Side-chain swaps in a minibinder against a DUF2199 protein

The target was a DUF2199 domain-containing protein from Micromonosporaceae.

Target sequence: MDEVAFFTHPNRARRPGASRRRWGIRVNGDDLRLLAAEATRDLWLAELSSEDHPELRWRFVLDQHCDLWASELATPSRLLFGEPDDDHRRSQGLWDGRVPLLGCASCGDWECWPLLAMIRVDEDTVVWSAFVQPHRKQWGELPIGPYTFDRAAYEATLAEPEALDADPGWAWSLTGDDPQT

Starting binder: YSEEEVLYVAKNYLYNHYPAEAVLNAPSIEYEKGEGDYDYVMATLRKDASDPDSDYIYNVIRFSREEGMIEKVKVFENLEEAEAYSKKEFNQ

Predicted structure:
Amino acid sequence: MDEVAFFTHPNRARRPGASRRRWGIRVNGDDLRLLAAEATRDLWLAELSSEDHPELRWRFVLDQHCDLWASELATPSRLLFGEPDDDHRRSQGLWDGRVPLLGCASCGDWECWPLLAMIRVDEDTVVWSAFVQPHRKQWGELPIGPYTFDRAAYEATLAEPEALDADPGWAWSLTGDDPQT
Amino acid sequence: YSEEEVLYVAKNYLYNHYPAEAVLNAPSIEYEKGEGDYDYVMATLRKDASDPDSDYIYNVIRFSREEGMIEKVKVFENLEEAEAYSKKEFNQ
Repeated sequence: MDEVAFFTHPNRARRPGASRRRWGIRVNGDDLRLLAAEATRDLWLAELSSEDHPELRWRFVLDQHCDLWASELATPSRLLFGEPDDDHRRSQGLWDGRVPLLGCASCGDWECWPLLAMIRVDEDTVVWSAFVQPHRKQWGELPIGPYTFDRAAYEATLAEPEALDADPGWAWSLTGDDPQT
Repeated sequence: YSEEEVLYVAKNYLYNHYPAEAVLNAPSIEYEKGEGDYDYVMATLRKDASDPDSDYIYNVIRFSREEGMIEKVKVFENLEEAEAYSKKEFNQ
């Protein structure tokens, strides 16, 4: 069984004045944003192919996604049970019933650069699989997961996410140090 | 947020919306400090990155200092319209 832990944190803006919180995800102790960066690193390096900006390769890949707004995933939302609503389905063509787990770091919303996954819920398990970046269809299915979670544990962390005081991604965000240096 | 940080976030947006070669070979990507809570990035891209005679597309990108992210993007295919819009925005 894999482990998932949900948490909330403030938006990473230098001056976060709003009360809105982000919804963070750890899978087997790793931040999903980092897992997505690791899964797409070689795909981005191939597309960028430029050695003129080697420092941008790491920071760029690490800064592709942000966490979604907590209001999009927290109860009573059903997205984390694999139930996309009509707006998600219509607005971006969430292909084959996938749901967003991460959003776009540049604009803060999921639509322009989501990480999508299929979520299947059975009596005892929740499975995340078939991860894709819909804006890069040529990348195919990403090498993320699949993950199988105990349903009771999944629902427990979903109901009571840990509230953090800061975004743990500050260590590798555009305003923090490159974790690879 | 510095000019370099705002440009970096804006370029990240452009890479997500255009082929990488269109962004790498963009004729211009320029920062403008706005009044109030906004900074701006104006980007001129070729519609066809492989054609040096391509028509252009113009992005006017508004960055919110309060949110630390891009709040609004307006896209134009006409330079005069992009410039008129930018002039109005920068004086807010």

All structures and binding effects here were computed, and experiments might show something different.

The first step combined Y1→D, Y15→E, H17→S and E67→D. Binder Y1 had rested on target R14, Y15 on L48 and F60, and H17 on C112, while E67 grazed N11 and A13. The set was expected to weaken the complex greatly and was dropped. No reliable bound arrangement emerged. Placing a carboxylate against L48 and F60 was a plausible cause, though nothing isolated it.

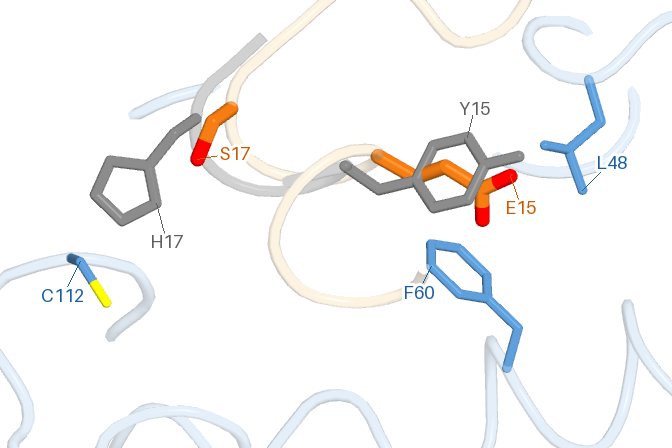
Y15→E and H17→S near target L48, F60 and C112, with old side chains gray, new ones orange and target residues blue. These views use one predicted model apiece and draw its polar contacts as dashes; the description keeps to bonds found in a majority of the models.

Next came E66→R, in a binder loop lying against target R15. Placed in the current lead, it left predicted binding about where it was. The arginine only brushed target A13, suggesting that the R15 contact was worth little.

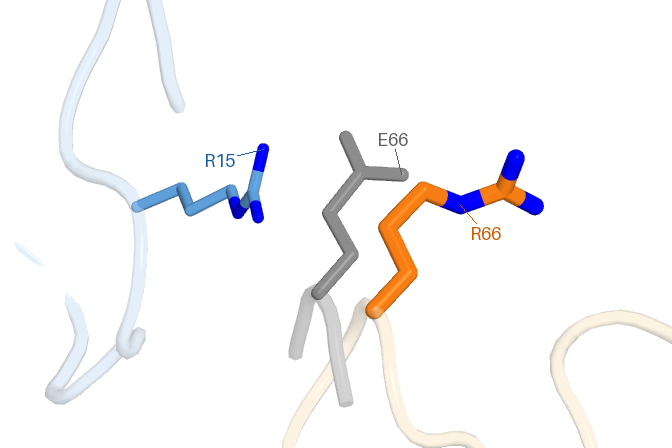
E66→R beside target R15.

E66→Y put a ring in place of the same glutamate beside target R15. The prediction placed it roughly level with the current lead. Tyrosine also lay against R15, with no evident advantage.

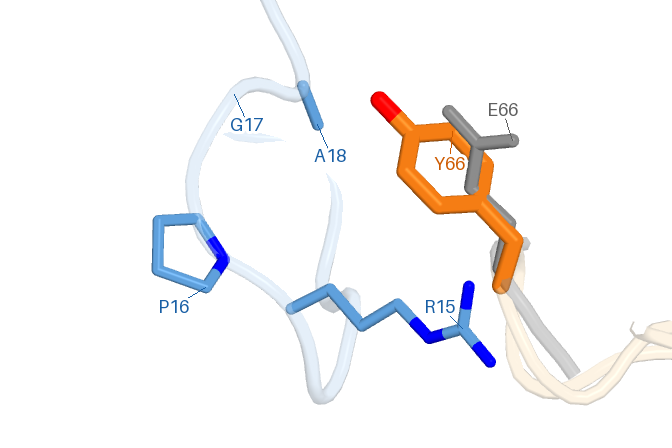
E66→Y with target R15, P16, G17 and A18.

Y1→E replaced the binder's N-terminal ring, which leaned on target R14. The complex was expected to be essentially unchanged. Glutamate found no lasting partner and binder N12 lost its hydrogen bond to target S106, so neither original contact seemed essential.

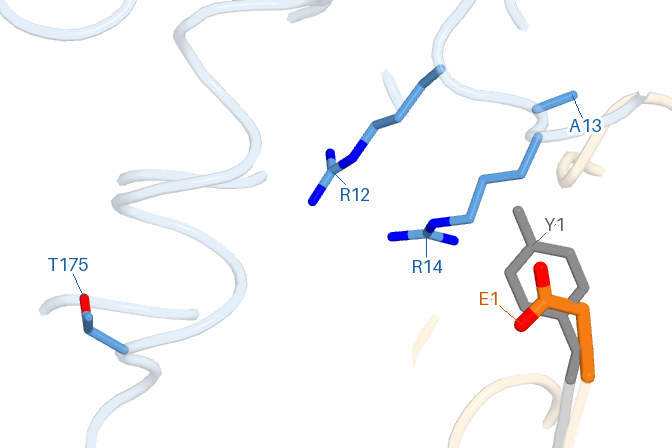
Y1→E near target R12, A13, R14 and T175.

I70→R altered the binder's fourth strand, where isoleucine sat against target S106 and the two backbones shared a hydrogen bond. Predicted binding shifted sharply for the worse. No convincing complex remained to inspect, but a long, charged side chain probably fitted poorly where the backbones came so close.

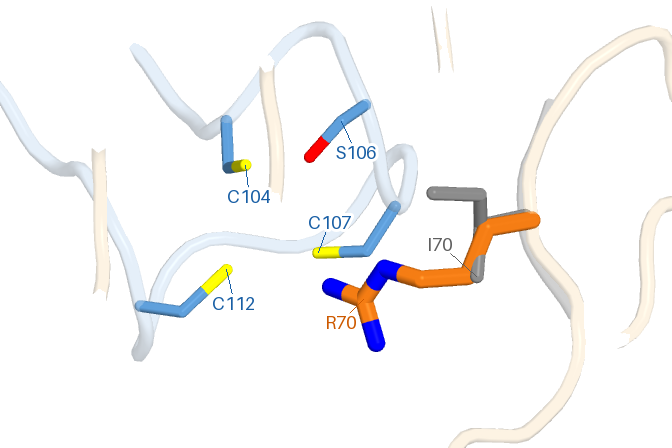
I70→R with target C104, S106, C107 and C112.

The sixth step joined Y8→F, Y15→F, E66→N and I70→V. Binder Y8 had hydrogen-bonded to target D63 and the backbone of R59 and F60, while Y15 touched L48 and F60, E66 touched R15, and I70 touched S106. The set was computed to be about level with the current lead. Both phenylalanines met target F60 and valine kept the backbone pairing, although binder V9, N12 and Y13 lost hydrogen bonds to S106. Conserving ring shape and nonpolar character may have sufficed.

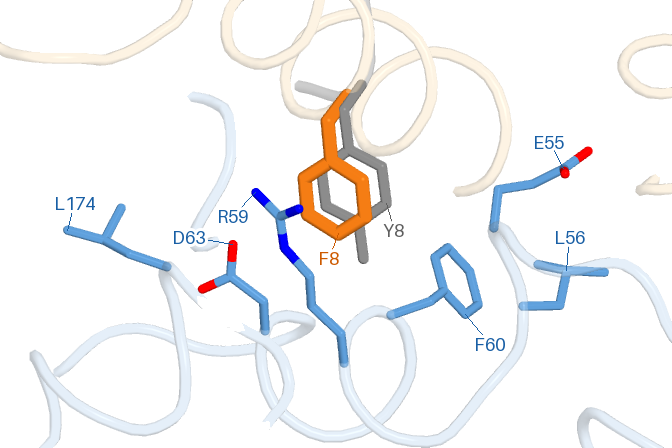
Y8→F among target L56, R59, F60 and D63.

E66→G removed the binder side chain lying on target R15. It was expected to make little difference. Glycine skimmed the target loop and binder E67 picked up a salt bridge to R15, without apparent net benefit. The starting design remained the current lead.

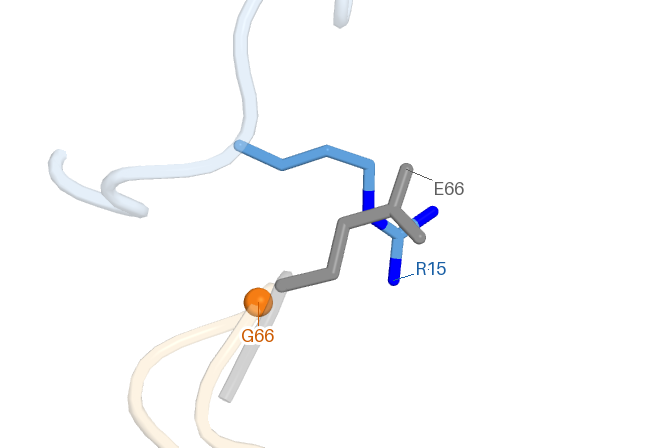
E66→G next to target R15.

N12→R lengthened a residue in the binder's first helix that had hydrogen-bonded to target Q64 and S106. Predicted binding improved greatly, and this became the current lead. Arginine lay along target F60, D63 and A105, made a salt bridge to D63, and hydrogen-bonded to its backbone and to S106. Binder N16 now bonded to Q64, though V9 and Y13 lost their backbone bonds to S106. The gain likely came from reach and charge together, with the aliphatic stem covering surface while the guanidinium engaged the acid.

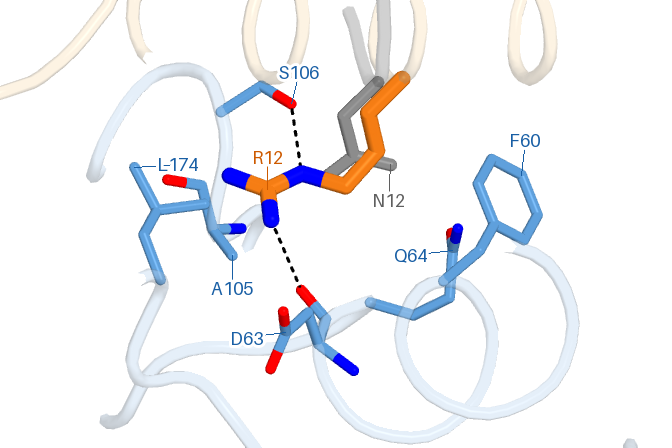
N12→R among target F60, D63, Q64, A105 and S106.

Farther along that helix, H17→Q replaced a ring resting on target C112. The prediction put it above the current lead, and it was kept. Glutamine held the contact and added a hydrogen bond to the C112 backbone, perhaps because its flexible amide could find a geometry the ring could not. Binder Y13 moved from target C107 to C112, and the backbone of binder Y18 bonded to target R136.

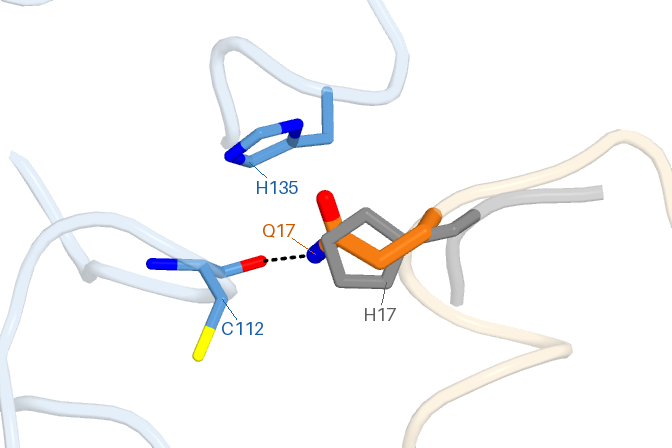
H17→Q with target C112 and H135.

N16→H changed a first-helix residue that touched target W113 and hydrogen-bonded to Q64 and, through its backbone, R136. The complex was expected to be about as stable, and the swap was set aside. Histidine nestled against W44, Q64 and W113 but gave up the Q64 hydrogen bond, apparently an even trade.

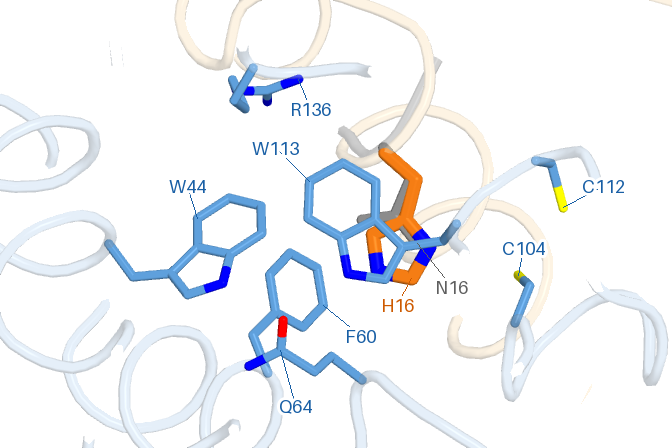
N16→H among target W44, Q64, W113 and R136.

The next step brought Y1→M, A20→S, L24→K and Y56→L. In the binder's second helix, A20 had touched target E47 and L48. Binder Y1 by now only grazed the target's own R12, and L24 and Y56 had no lasting partners. Predicted binding shifted favorably, and all four entered the current lead. S20 hydrogen-bonded to target E47 and K24 to its backbone, while M1 and L56 made no stable contact. Binder E5 also gained a salt bridge to target R59. The donors around E47 offered a reasonable explanation, but no single swap could take the credit.

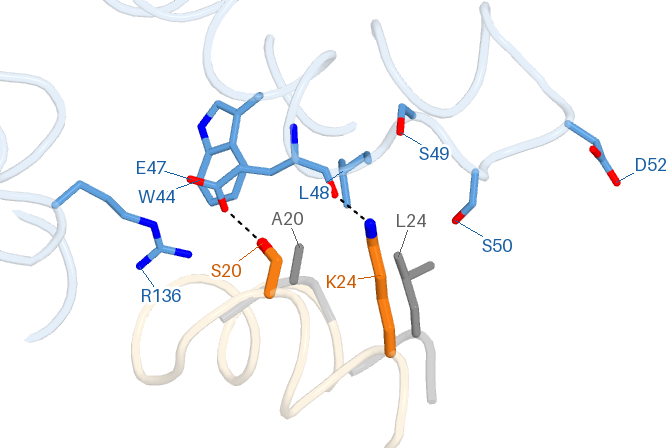
A20→S and L24→K near target W44, E47, L48 and S49.

I70→Y enlarged the binder strand residue then seated on target S106 and C107. It was computed to fall far below the current lead. Tyrosine kept the backbone pairing and reached target C112, but binder Y13 lost its own contact there, and E67 lost a hydrogen bond to target N11. As with arginine, the site seemed to have little room for bulk.

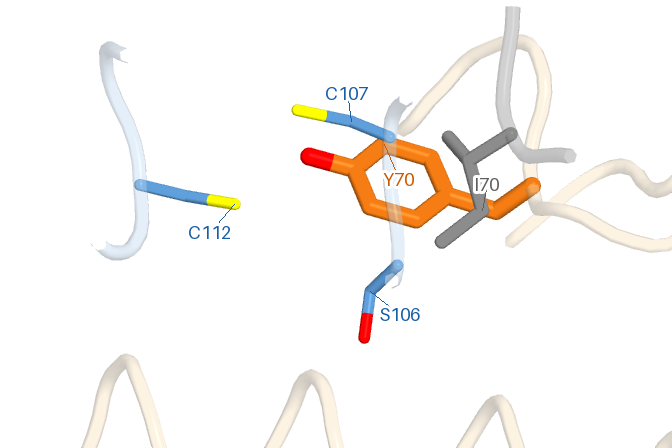
I70→Y with target S106, C107 and C112.

K24→N shortened the binder lysine that bonded to the backbone of target E47. Little change in the complex was expected, and lysine stayed. Asparagine hardly reached E47, implying that this hydrogen bond contributed little by itself.

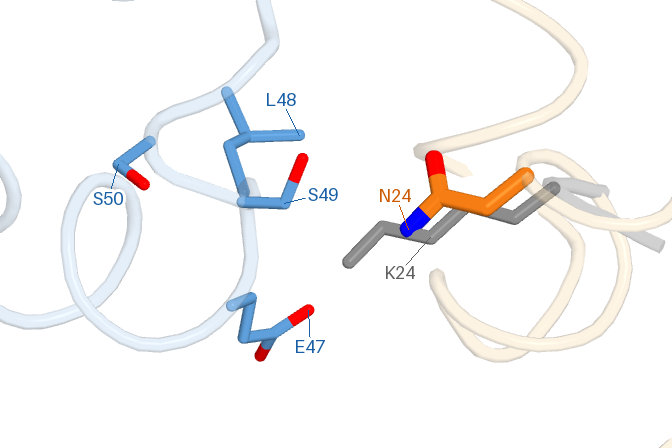
K24→N near target E47, L48, S49 and S50.

Y8→K, R12→T, N16→W and Q17→V then rewrote the face of the first helix. Binder Y8 had contacted target R59 and F60, R12 had paired with D63, N16 with Q64, and Q17 with C112. Predicted binding deteriorated severely. The binder could no longer be placed with confidence, plausibly because so many partnerships went at once, and the blame could not be divided.

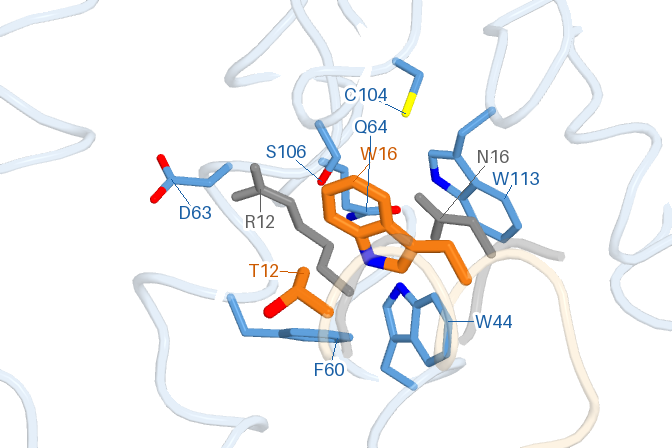
N16→W and R12→T among target F60, D63, Q64 and W113.

Another step combined E5→A, S20→K, E66→S and I70→V. Binder E5 had paired with target R59 and S20 with E47, while E66 skimmed A13 to R15 and I70 sat on S106 and C107. The prediction placed the set far below the current lead. The R59 salt bridge and the bond from position 20 to E47 vanished, and binder Y8 and Y15 came off target F60 and W44, respectively. Valine kept its contacts and S66 bonded to R15, so positions 5 and 20 were the likelier culprits, although neither was tested alone.

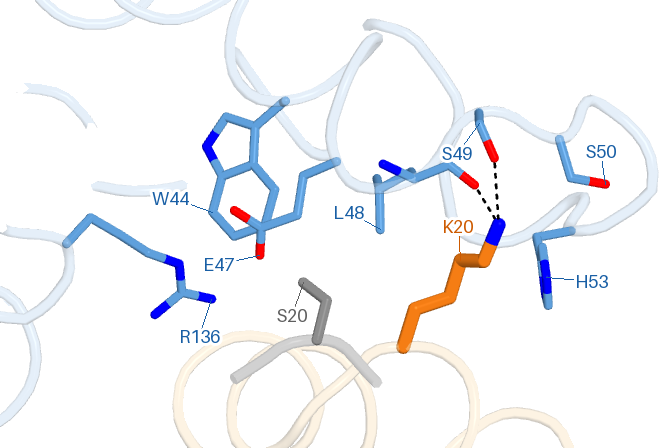
S20→K near target W44, E47, L48 and S49.

E66→D shortened the binder loop acid that grazed target A13, R14 and R15. It was expected to leave the complex much as it was, and was not retained. Aspartate made a salt bridge to R15 and a backbone hydrogen bond to R14. Such bonds between loops may barely repay the cost of shedding water and losing mobility.

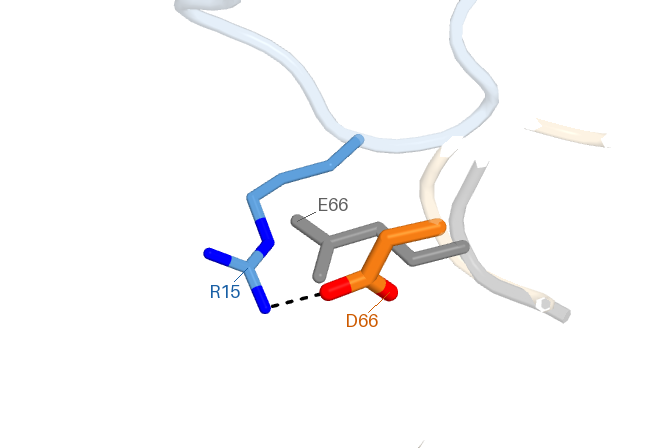
E66→D beside target R15.

R12→M, Q17→R, S20→A and E66→D came together. The first three binder residues had hydrogen-bonded to target D63 and S106, to C112, and to E47, respectively, while E66 lay loosely near R15. In the current lead, these swaps moved predicted binding steeply downward. Methionine covered much the same surface as arginine without its polar bonds, R17 scarcely met C112, and A20 merely rested on E47. Packing alone apparently could not replace those bonds, though each swap's share was unresolved.

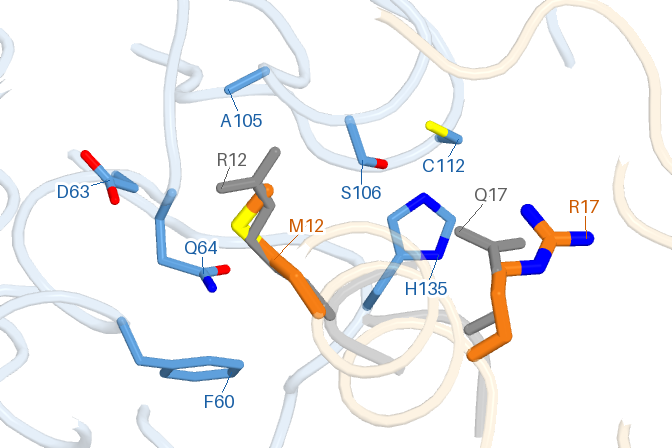
R12→M and Q17→R with target F60, D63, S106 and C112.

N16→Q extended the binder amide that bonded to target Q64 and touched W113. It was computed to be about level with the current lead, so asparagine stayed. Glutamine kept both contacts and added hydrogen bonds to S106 and the Q64 backbone. The contacts did not explain the lack of gain.

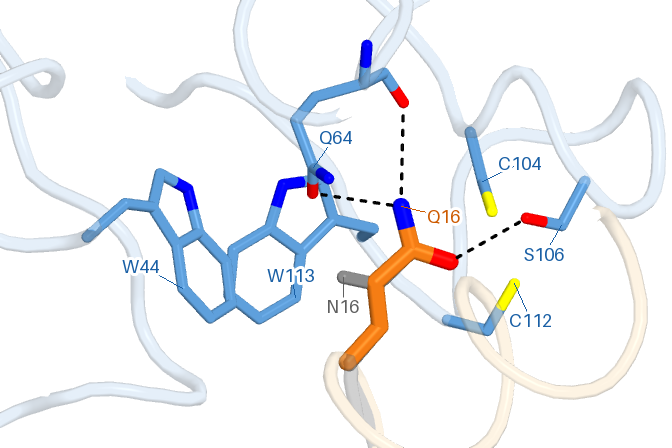
N16→Q among target W44, Q64, S106 and W113.

The best design carried Y1→M, N12→R, H17→Q, A20→S, L24→K and Y56→L, and was predicted to bind far better than the start.

Final binder: MSEEEVLYVAKRYLYNQYPSEAVKNAPSIEYEKGEGDYDYVMATLRKDASDPDSDLIYNVIRFSREEGMIEKVKVFENLEEAEAYSKKEFNQ

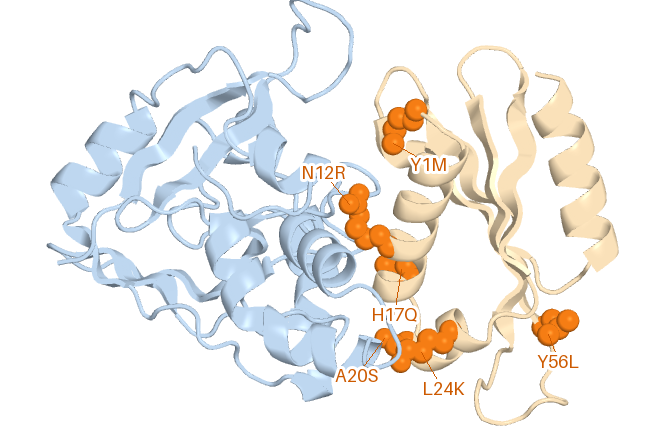
The whole final complex, with the target pale blue, the binder pale orange and side chains that differ from the start as orange spheres.

Against this target, the predictions favored a first helix with arginine at binder position 12, reaching target D63 and S106, and glutamine at 17, bonding to the C112 backbone. These were the gains traced to single swaps. Evidence from combined swaps supported aromatic rings at 8 and 15 around target F60, an acid at 5 facing R59, and a small hydrogen-bond donor at 20 facing E47. Position 16 accepted asparagine, histidine or glutamine. Position 70 suited a compact, branched, nonpolar side chain beside the backbone pairing with target S106.

The predictions disfavored arginine or tyrosine at 70, along with combinations that put charges in place of the rings at 8 or 15 or stripped the polar partners from target D63, C112 or E47. Single swaps at binder positions 1, 24 and 66 hardly moved predicted binding, even when they made attractive new contacts.